# Nanobody designs against a UPF0033 domain-containing protein

The target was a UPF0033 domain-containing protein from Gammaproteobacteria.

Target sequence: MECDIELDATGLLCPEPVMLLHEKMPDMESGAVLKVRATDPSTTRDIPQFCRFLGHTLLEQHEEDKAFIYFIQKA

Starting nanobody, numbered sequentially along the chain: QVQLQESGGGLVQAGGSLRLSCAASGNIHSITGIGWYRQAPGKEREFVAGILLGLPLYADSVKGRFTISRDNAKNTVYLQMNSLKPEDTAVYYCAAMLPHSDKLYWGQGTQVTVSS

Here is the predicted structure of the unmutated complex.
């Protein structure tokens, strides 16, 4: 999937990946797509919840090379 | 099985302050997020401020003016709204999120009106 910006959240633990998302996403234009790479299994719950709470769209979620990958479209 | 009761809305002049309260009851130990949304006439409901995973989160339009806080002993979330503007006029809804729910749980809303 294509993205406009990438974010490396590997090595971060709950709640730091969500904190990093919230700090970065205000810089993005509406409709832009962020690719997030994370290693904490908690992100499989936390990032979908962040998206639902803030109104962003979780376009895709999958695992790759012992990491969790998310594509988030800013509302 | 979560009940939310908002209070604290009202009419205030621009530049003024209000404090909203949202009391949660029922199966509250499973709540992962709780916060405030607002809906102005003719607009979609939008996120204002909330606490998710213990983190306070704010919409850009209210950052620096609004402060969210939680009193765990009372299971109540507060929204302190300072430097209010006419564009803050809306019905404010408390909402809670559970870990395994596809939906937010909503309160009935409280009206905030900011006159110029």

Every structure and outcome here reflects a computer prediction of the interface, and none was measured in a laboratory.

Design 1. The binder's threonine 32 was changed to valine, isoleucine 34 to methionine and glycine 54 to asparagine. In CDR1, Thr32 had hydrogen-bonded to target Gln49 and Ile34 had grazed target Phe53; Gly54 in CDR2 had no lasting contact. With these substitutions, predicted binding held roughly steady, and the starting nanobody remained the template. Val32 only brushed Gln49, while the other two positions behaved as before. Valine lacks threonine's hydroxyl, so that hydrogen bond appeared dispensable.

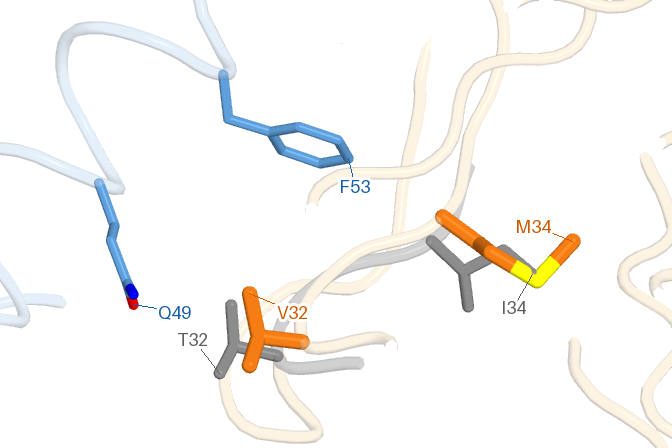
Threonine 32 to valine and isoleucine 34 to methionine beside target Gln49 and Phe53, with old side chains gray, new ones orange and target residues blue. The close-ups each come from a single predicted structure, whose polar contacts are dashed; some don't hold up in repeat predictions, and the text doesn't count them.

Design 2. Glycine 50 and leucine 52 in CDR2 each went to valine, and aspartate 102 in CDR3 to tyrosine. Leu52 had rested against target Phe50 and Phe53, while Gly50 grazed Phe53 and Asp102 grazed target Arg52. Relative to the template, the predicted interaction was far weaker, and the design was dropped. The binder could not be placed reliably. Valine may have been too short to reach the aromatic rings from position 52, or too bulky to replace Gly50.

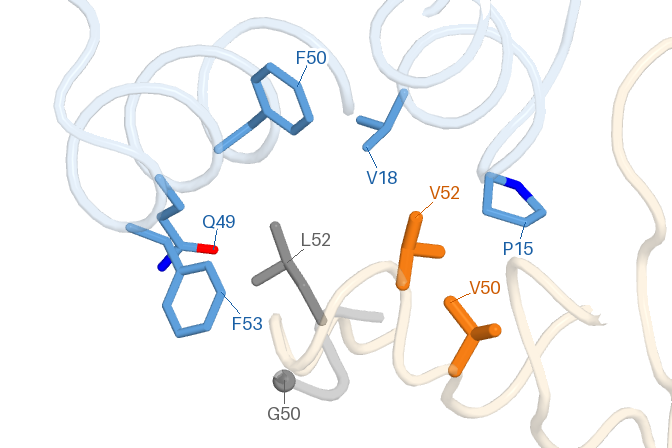
Leucine 52 to valine and glycine 50 to valine, with target Gln49, Phe50 and Phe53.

Design 3. Leucine 53 went to isoleucine, leucine 57 to threonine and serine 101 to lysine. In CDR2, Leu53 had lain against target Asp46 and Leu57 against target His22; Ser101 in CDR3 had no consistent partner. The resulting nanobody was predicted to be a much looser binder and was set aside. Its position on the target was uncertain. A small polar threonine might have covered the histidine ring poorly, though the substitutions could not be separated.

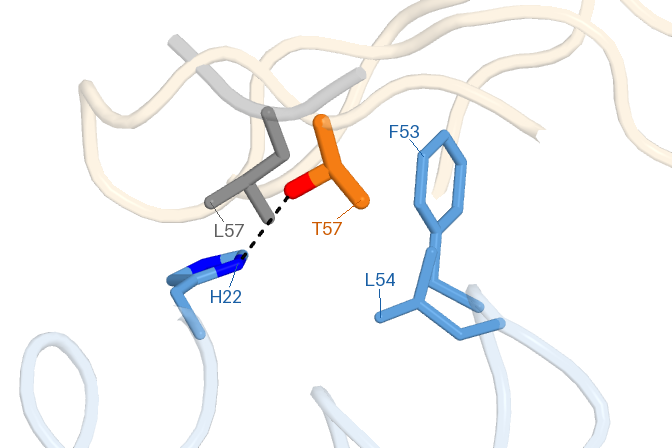
Leucine 57 to threonine, with target His22, Phe53 and Leu54.

Design 4. Leucine 52 went to serine, tyrosine 58 to leucine and leucine 98 to arginine. Leu52 had contacted the two target phenylalanines, Tyr58 had hydrogen-bonded through its backbone to target His22, and Leu98 in CDR3 had brushed target Gln49. Predicted binding moved sharply downward, so the template stood. No dependable arrangement emerged. Serine offers little nonpolar surface, which plausibly left the phenylalanines uncovered.

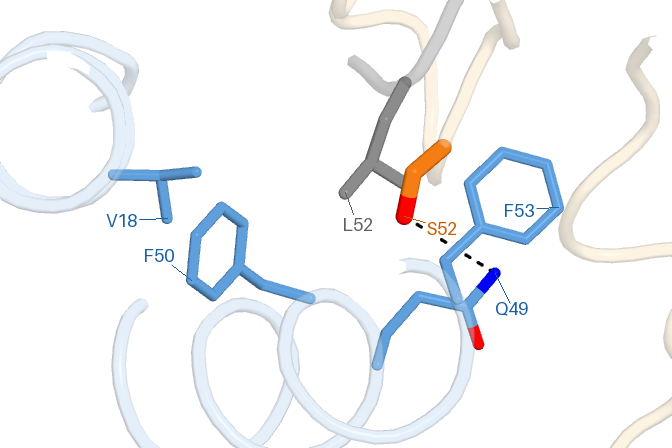
Leucine 52 to serine, with target Val18, Gln49, Phe50 and Phe53.

Design 5. Threonine 32 went to valine and glycine 33 to alanine. These CDR1 residues had, respectively, hydrogen-bonded to target Gln49 and grazed target Phe53. With the pair introduced, predicted affinity rose, and this design became the template. Ala33 sat against Phe53, Val32 skimmed Gln49, and the binder's Leu52 traded its Phe53 contact for Gln49. Since Val32 had brought no gain in design 1, the alanine methyl filling space beside the ring was the likelier explanation, though it was never tested alone.

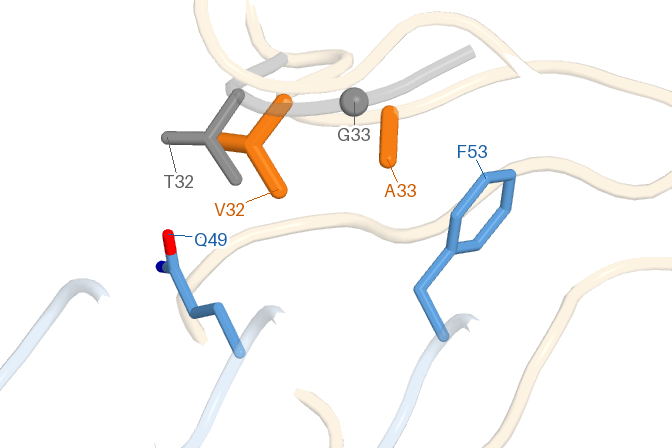
Threonine 32 to valine and glycine 33 to alanine, with target Gln49 and Phe53.

Design 6. Alanine 33 went to aspartate, leucine 55 to phenylalanine and leucine 57 to valine. Ala33 had met target Phe53. In CDR2, Leu55 had covered target Pro15, Val18 and Met19, and Leu57 target His22, Phe50 and Leu54. With these changes, predicted binding weakened greatly, and none was kept. The complex had no trustworthy geometry. Burying a carboxylate against an aromatic face is costly, making Asp33 a reasonable suspect.

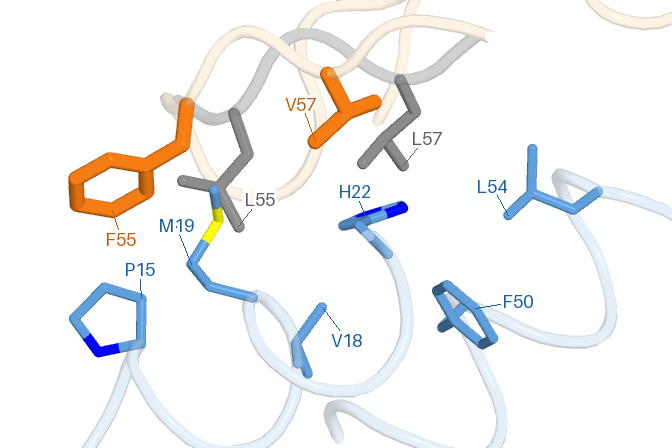
Leucine 55 to phenylalanine and leucine 57 to valine, with target Pro15, Val18, Met19, His22, Phe50 and Leu54.

Design 7. Valine 32 went to tryptophan, alanine 33 to phenylalanine and leucine 104 to tyrosine. Val32 had skimmed target Gln49, Ala33 had pressed on target Phe53, and Leu104 in CDR3 had just reached that ring. Against the template, the modelled interaction was much weaker, and the design was discarded. The binder found no clear placement. Three larger aromatics probably crowded this surface, particularly where a methyl had sufficed.

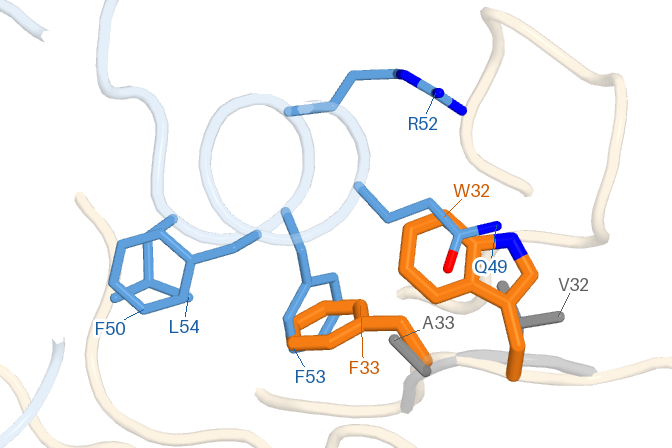
Valine 32 to tryptophan and alanine 33 to phenylalanine, laid onto the template's pose near target Gln49, Arg52 and Phe53.

Design 8. Isoleucine 51 went to valine, methionine 97 to asparagine and leucine 98 to glutamine. Met97 in CDR3 had spanned target Gln49, Arg52 and Phe53, whereas Ile51 grazed Phe53 and Leu98 grazed Arg52. This nanobody was expected to bind far more loosely and was not retained. Val51 kept its faint contact, Asn97 only brushed Gln49, and Gln98 had no regular partner. The short polar asparagine probably could not replace methionine's hydrophobic cover over the target helix.

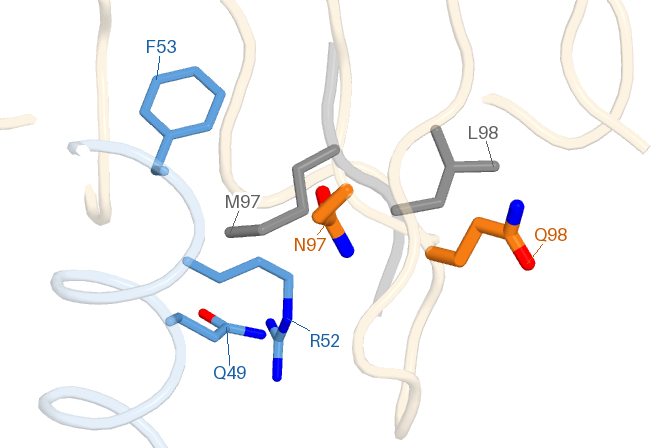
Methionine 97 to asparagine and leucine 98 to glutamine, with target Gln49, Arg52 and Phe53.

Design 9. Leucine 52 went to threonine and tyrosine 58 to glutamine. Leu52 had leaned on target Gln49 and Phe50, and the Tyr58 backbone had bonded to target His22. The predicted direction was steeply downward, leaving the template unchanged. Thr52 lost contact with the target, and Gln58 merely grazed His22. Threonine likely lacked the reach, and although glutamine has the same backbone groups, the tyrosine ring may have helped position them.

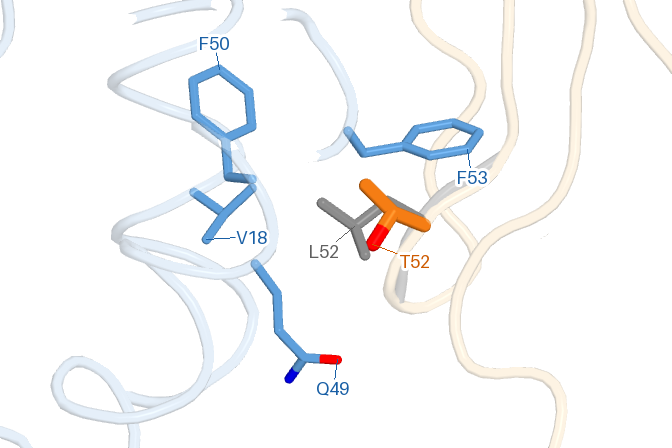
Leucine 52 to threonine, with target Val18, Gln49, Phe50 and Phe53.

Design 10. Glycine 35 went to tyrosine, leucine 55 to arginine and proline 56 to arginine. Gly35 in CDR1 had grazed target Phe53, Leu55 had covered target Pro15, Val18 and Met19, and Pro56 had brushed target His22. Once these were introduced, computed affinity fell a long way, and the design was dropped. Its binding mode was unresolved. Charge over a nonpolar patch, loss of proline's rigidity or crowding by tyrosine could each have contributed.

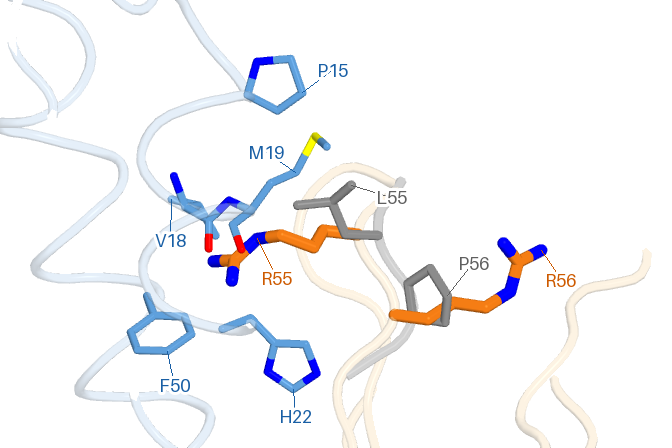
Leucine 55 to arginine and proline 56 to arginine, laid onto the template's pose near target Pro15, Val18, Met19 and His22.

Design 11. Isoleucine 34 went to methionine, methionine 97 to leucine and lysine 103 to asparagine. Ile34 had grazed target Phe53, Met97 had spanned target Gln49, Arg52 and Phe53, and Lys103 in CDR3 had no lasting contact. With all three, predicted binding improved, and this became the template. The contacts were unchanged and so did not explain the gain. Leucine, being less flexible than methionine, may have covered the same patch at a lower entropic cost.

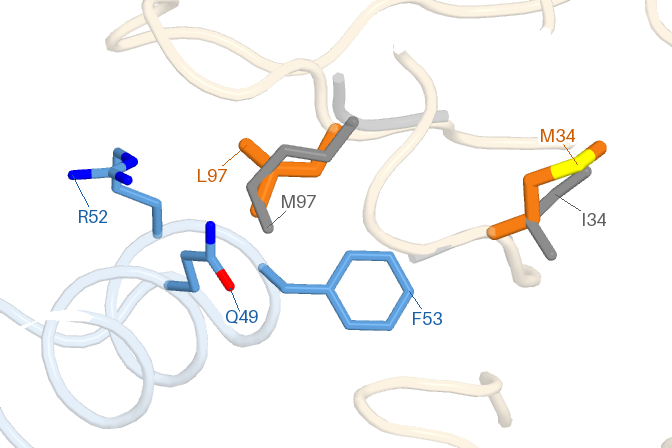
Methionine 97 to leucine and isoleucine 34 to methionine, with target Gln49, Arg52 and Phe53.

Design 12. Glycine 35 went to asparagine, leucine 53 to glutamine and leucine 55 to isoleucine. Gly35 had bordered target Phe53, Leu53 had lain against target Pro15, Val18 and Asp46, and Leu55 against target Met19. Compared with the template, the predicted interaction was far weaker, and nothing was carried forward. The binder could not be located with confidence. As in design 10, a side chain at position 35 may have lacked room, but both designs also altered Leu55.

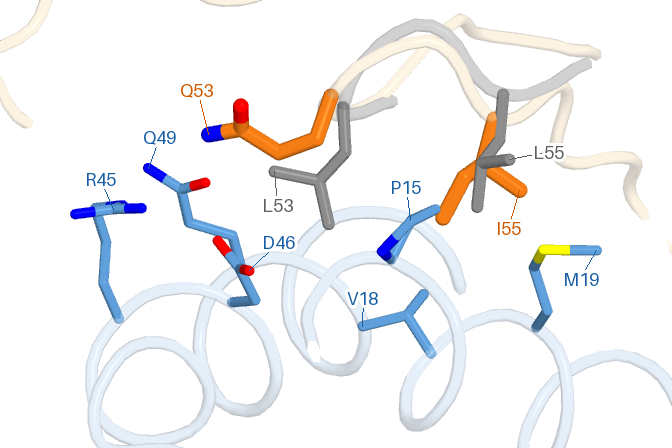
Leucine 53 to glutamine and leucine 55 to isoleucine, with target Pro15, Val18, Met19 and Asp46.

Design 13. Leucine 52 went to phenylalanine, leucine 55 to tryptophan and leucine 57 to valine. Leu52 had contacted target Gln49 and Phe50, Leu55 target Met19, and Leu57 target His22 and Phe50. The result was predicted to bind about as tightly as the template, which was retained. On the target, Phe52 added Val18 and Phe53, Trp55 added Pro15, and Val57 exchanged Phe50 for Met19. Framework Tyr37 gained contact with target Phe53 and a hydrogen bond to the target's Gly55 backbone, but binder Leu53 lost Pro15 and Val18. The larger rings seemed mainly to redistribute hydrophobic contact.

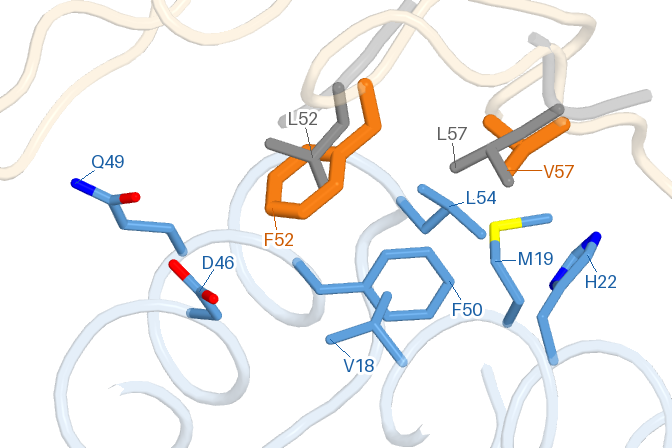
Leucine 52 to phenylalanine and leucine 57 to valine, with target Val18, Met19, His22, Gln49 and Phe50.

Design 14. Methionine 34 went to arginine, leucine 57 to tyrosine and proline 99 to tryptophan. Met34 had grazed target Phe53, Leu57 had rested on target His22 and Phe50, and Pro99 in CDR3 had brushed target Arg52. Predicted binding headed sharply downward, and the design was set aside. Arg34 and Tyr57 kept their predecessors' partners, and Trp99 reached target Arg45. However, the binder lost the Tyr58 bond to His22, the Leu53 contact with target Pro15, and the framework Asp60 contact with target Pro26. The bulkier tyrosine may have displaced this edge of the interface.

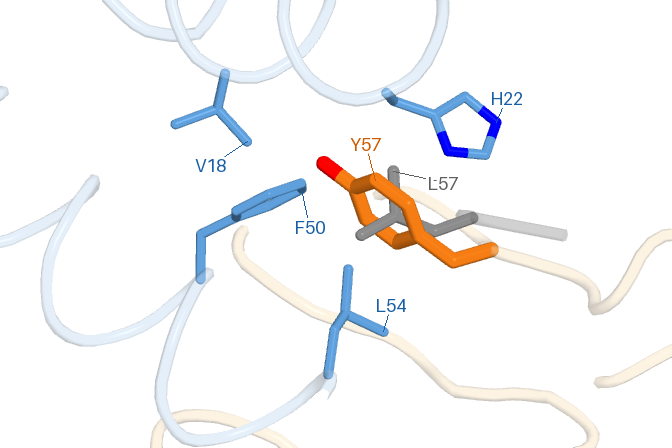
Leucine 57 to tyrosine, with target Val18, His22, Phe50 and Leu54.

Design 15. Leucine 52 went to isoleucine, leucine 57 to methionine and leucine 97 to isoleucine. On the target, Leu52 had touched Gln49 and Phe50, Leu57 His22 and Phe50, and Leu97 Gln49, Arg52 and Phe53. With these introduced, expected affinity fell steeply, so the template stayed. Ile52 met only Phe53, Ile97 lost Gln49, and Met57 kept both partners; binder Asp60 also left target Pro26. Hydrophobicity alone seemed insufficient, perhaps because isoleucine branches nearer the backbone than leucine.

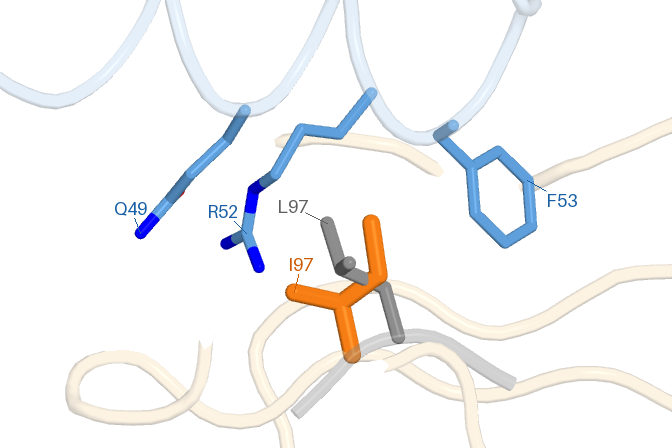
Leucine 97 to isoleucine, with target Gln49, Arg52 and Phe53.

Design 16. Glycine 54 went to asparagine and serine 101 to glutamate. Gly54 had no regular partner, and Ser101 had formed a backbone hydrogen bond to target Arg52. With this pair, modelled binding was essentially unchanged, and the template was kept. Asn54 stayed clear of the target, and Glu101 preserved the bond. Because that bond used the main chain, the side chain probably mattered little here.

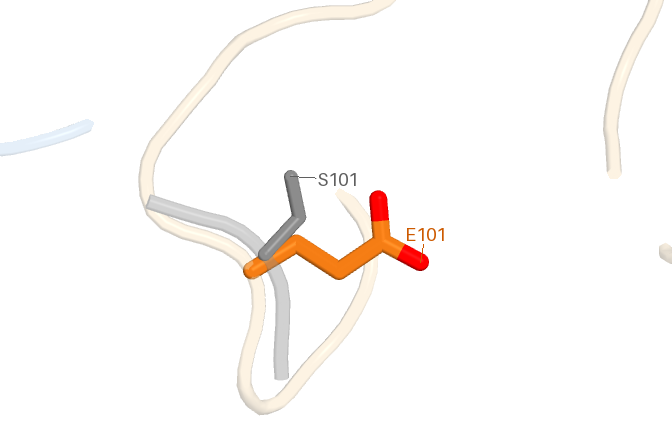
Serine 101 to glutamate, with no target residue close enough to be drawn.

Design 17. Leucine 53 went to glycine, proline 99 to glutamate and aspartate 102 to glutamate. Leu53 had contacted target Pro15, Val18 and Asp46, while Pro99 and Asp102 had grazed target Arg52. Relative to the template, the predicted interaction was stronger, and all three were adopted. Gly53 and Glu99 had no lasting contacts, and Glu102 still only brushed Arg52, so the contacts did not account for the gain. Glycine may have relaxed CDR2, or the added negative charge may have suited the nearby arginine.

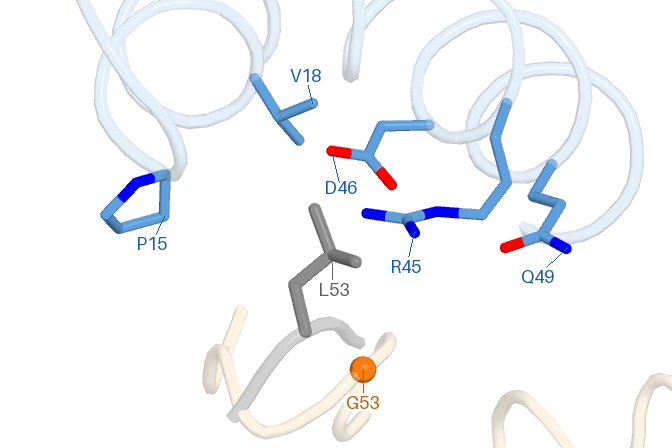
Leucine 53 to glycine, with target Pro15, Val18, Arg45, Asp46 and Gln49.

Design 17 was the best overall, with a confidently modelled interface and far better predicted binding than the start. It carried Val32 and Ala33 from design 5; Met34, Leu97 and Asn103 from design 11; and Gly53, Glu99 and Glu102.

Final sequence: QVQLQESGGGLVQAGGSLRLSCAASGNIHSIVAMGWYRQAPGKEREFVAGILGGLPLYADSVKGRFTISRDNAKNTVYLQMNSLKPEDTAVYYCAALLEHSENLYWGQGTQVTVSS

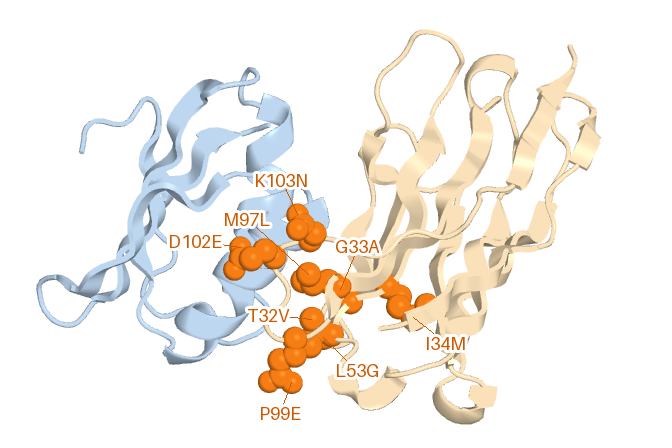
The final complex, with the target pale blue, the binder pale orange and side chains differing from the start as orange spheres.

The predictions favored close nonpolar cover of the target's helical surface around Phe53. That ring was met by the binder's small Ala33, by Leu97 and Leu104 from CDR3, and by framework Phe47. Leu97 also covered target Gln49 and Arg52, as methionine had, and Val32 lay against Gln49. In CDR2, leucines suited position 52 against target Gln49 and Phe50, position 55 against Pro15, Val18 and Met19, and position 57 against His22 and Phe50. Phe52, Trp55 and Val57 together were tolerated, and position 53 needed no side chain in the final design.

The modelled hydrogen bonds all involved a backbone: binder Tyr37 to the main chain of target Phe53, and the main chains of binder Tyr58 and Ser101 to target His22 and Arg52. The better designs also kept Tyr58 itself, Gly35, Gly50 and the Asp60 contact with target Pro26.

The predictions disfavored designs with short or beta-branched residues at binder position 52, charge or bulk at 33, asparagine or isoleucine at 97, arginine at 55, or threonine, tyrosine or methionine at 57. Each came with other substitutions, so these cautions remain inferences.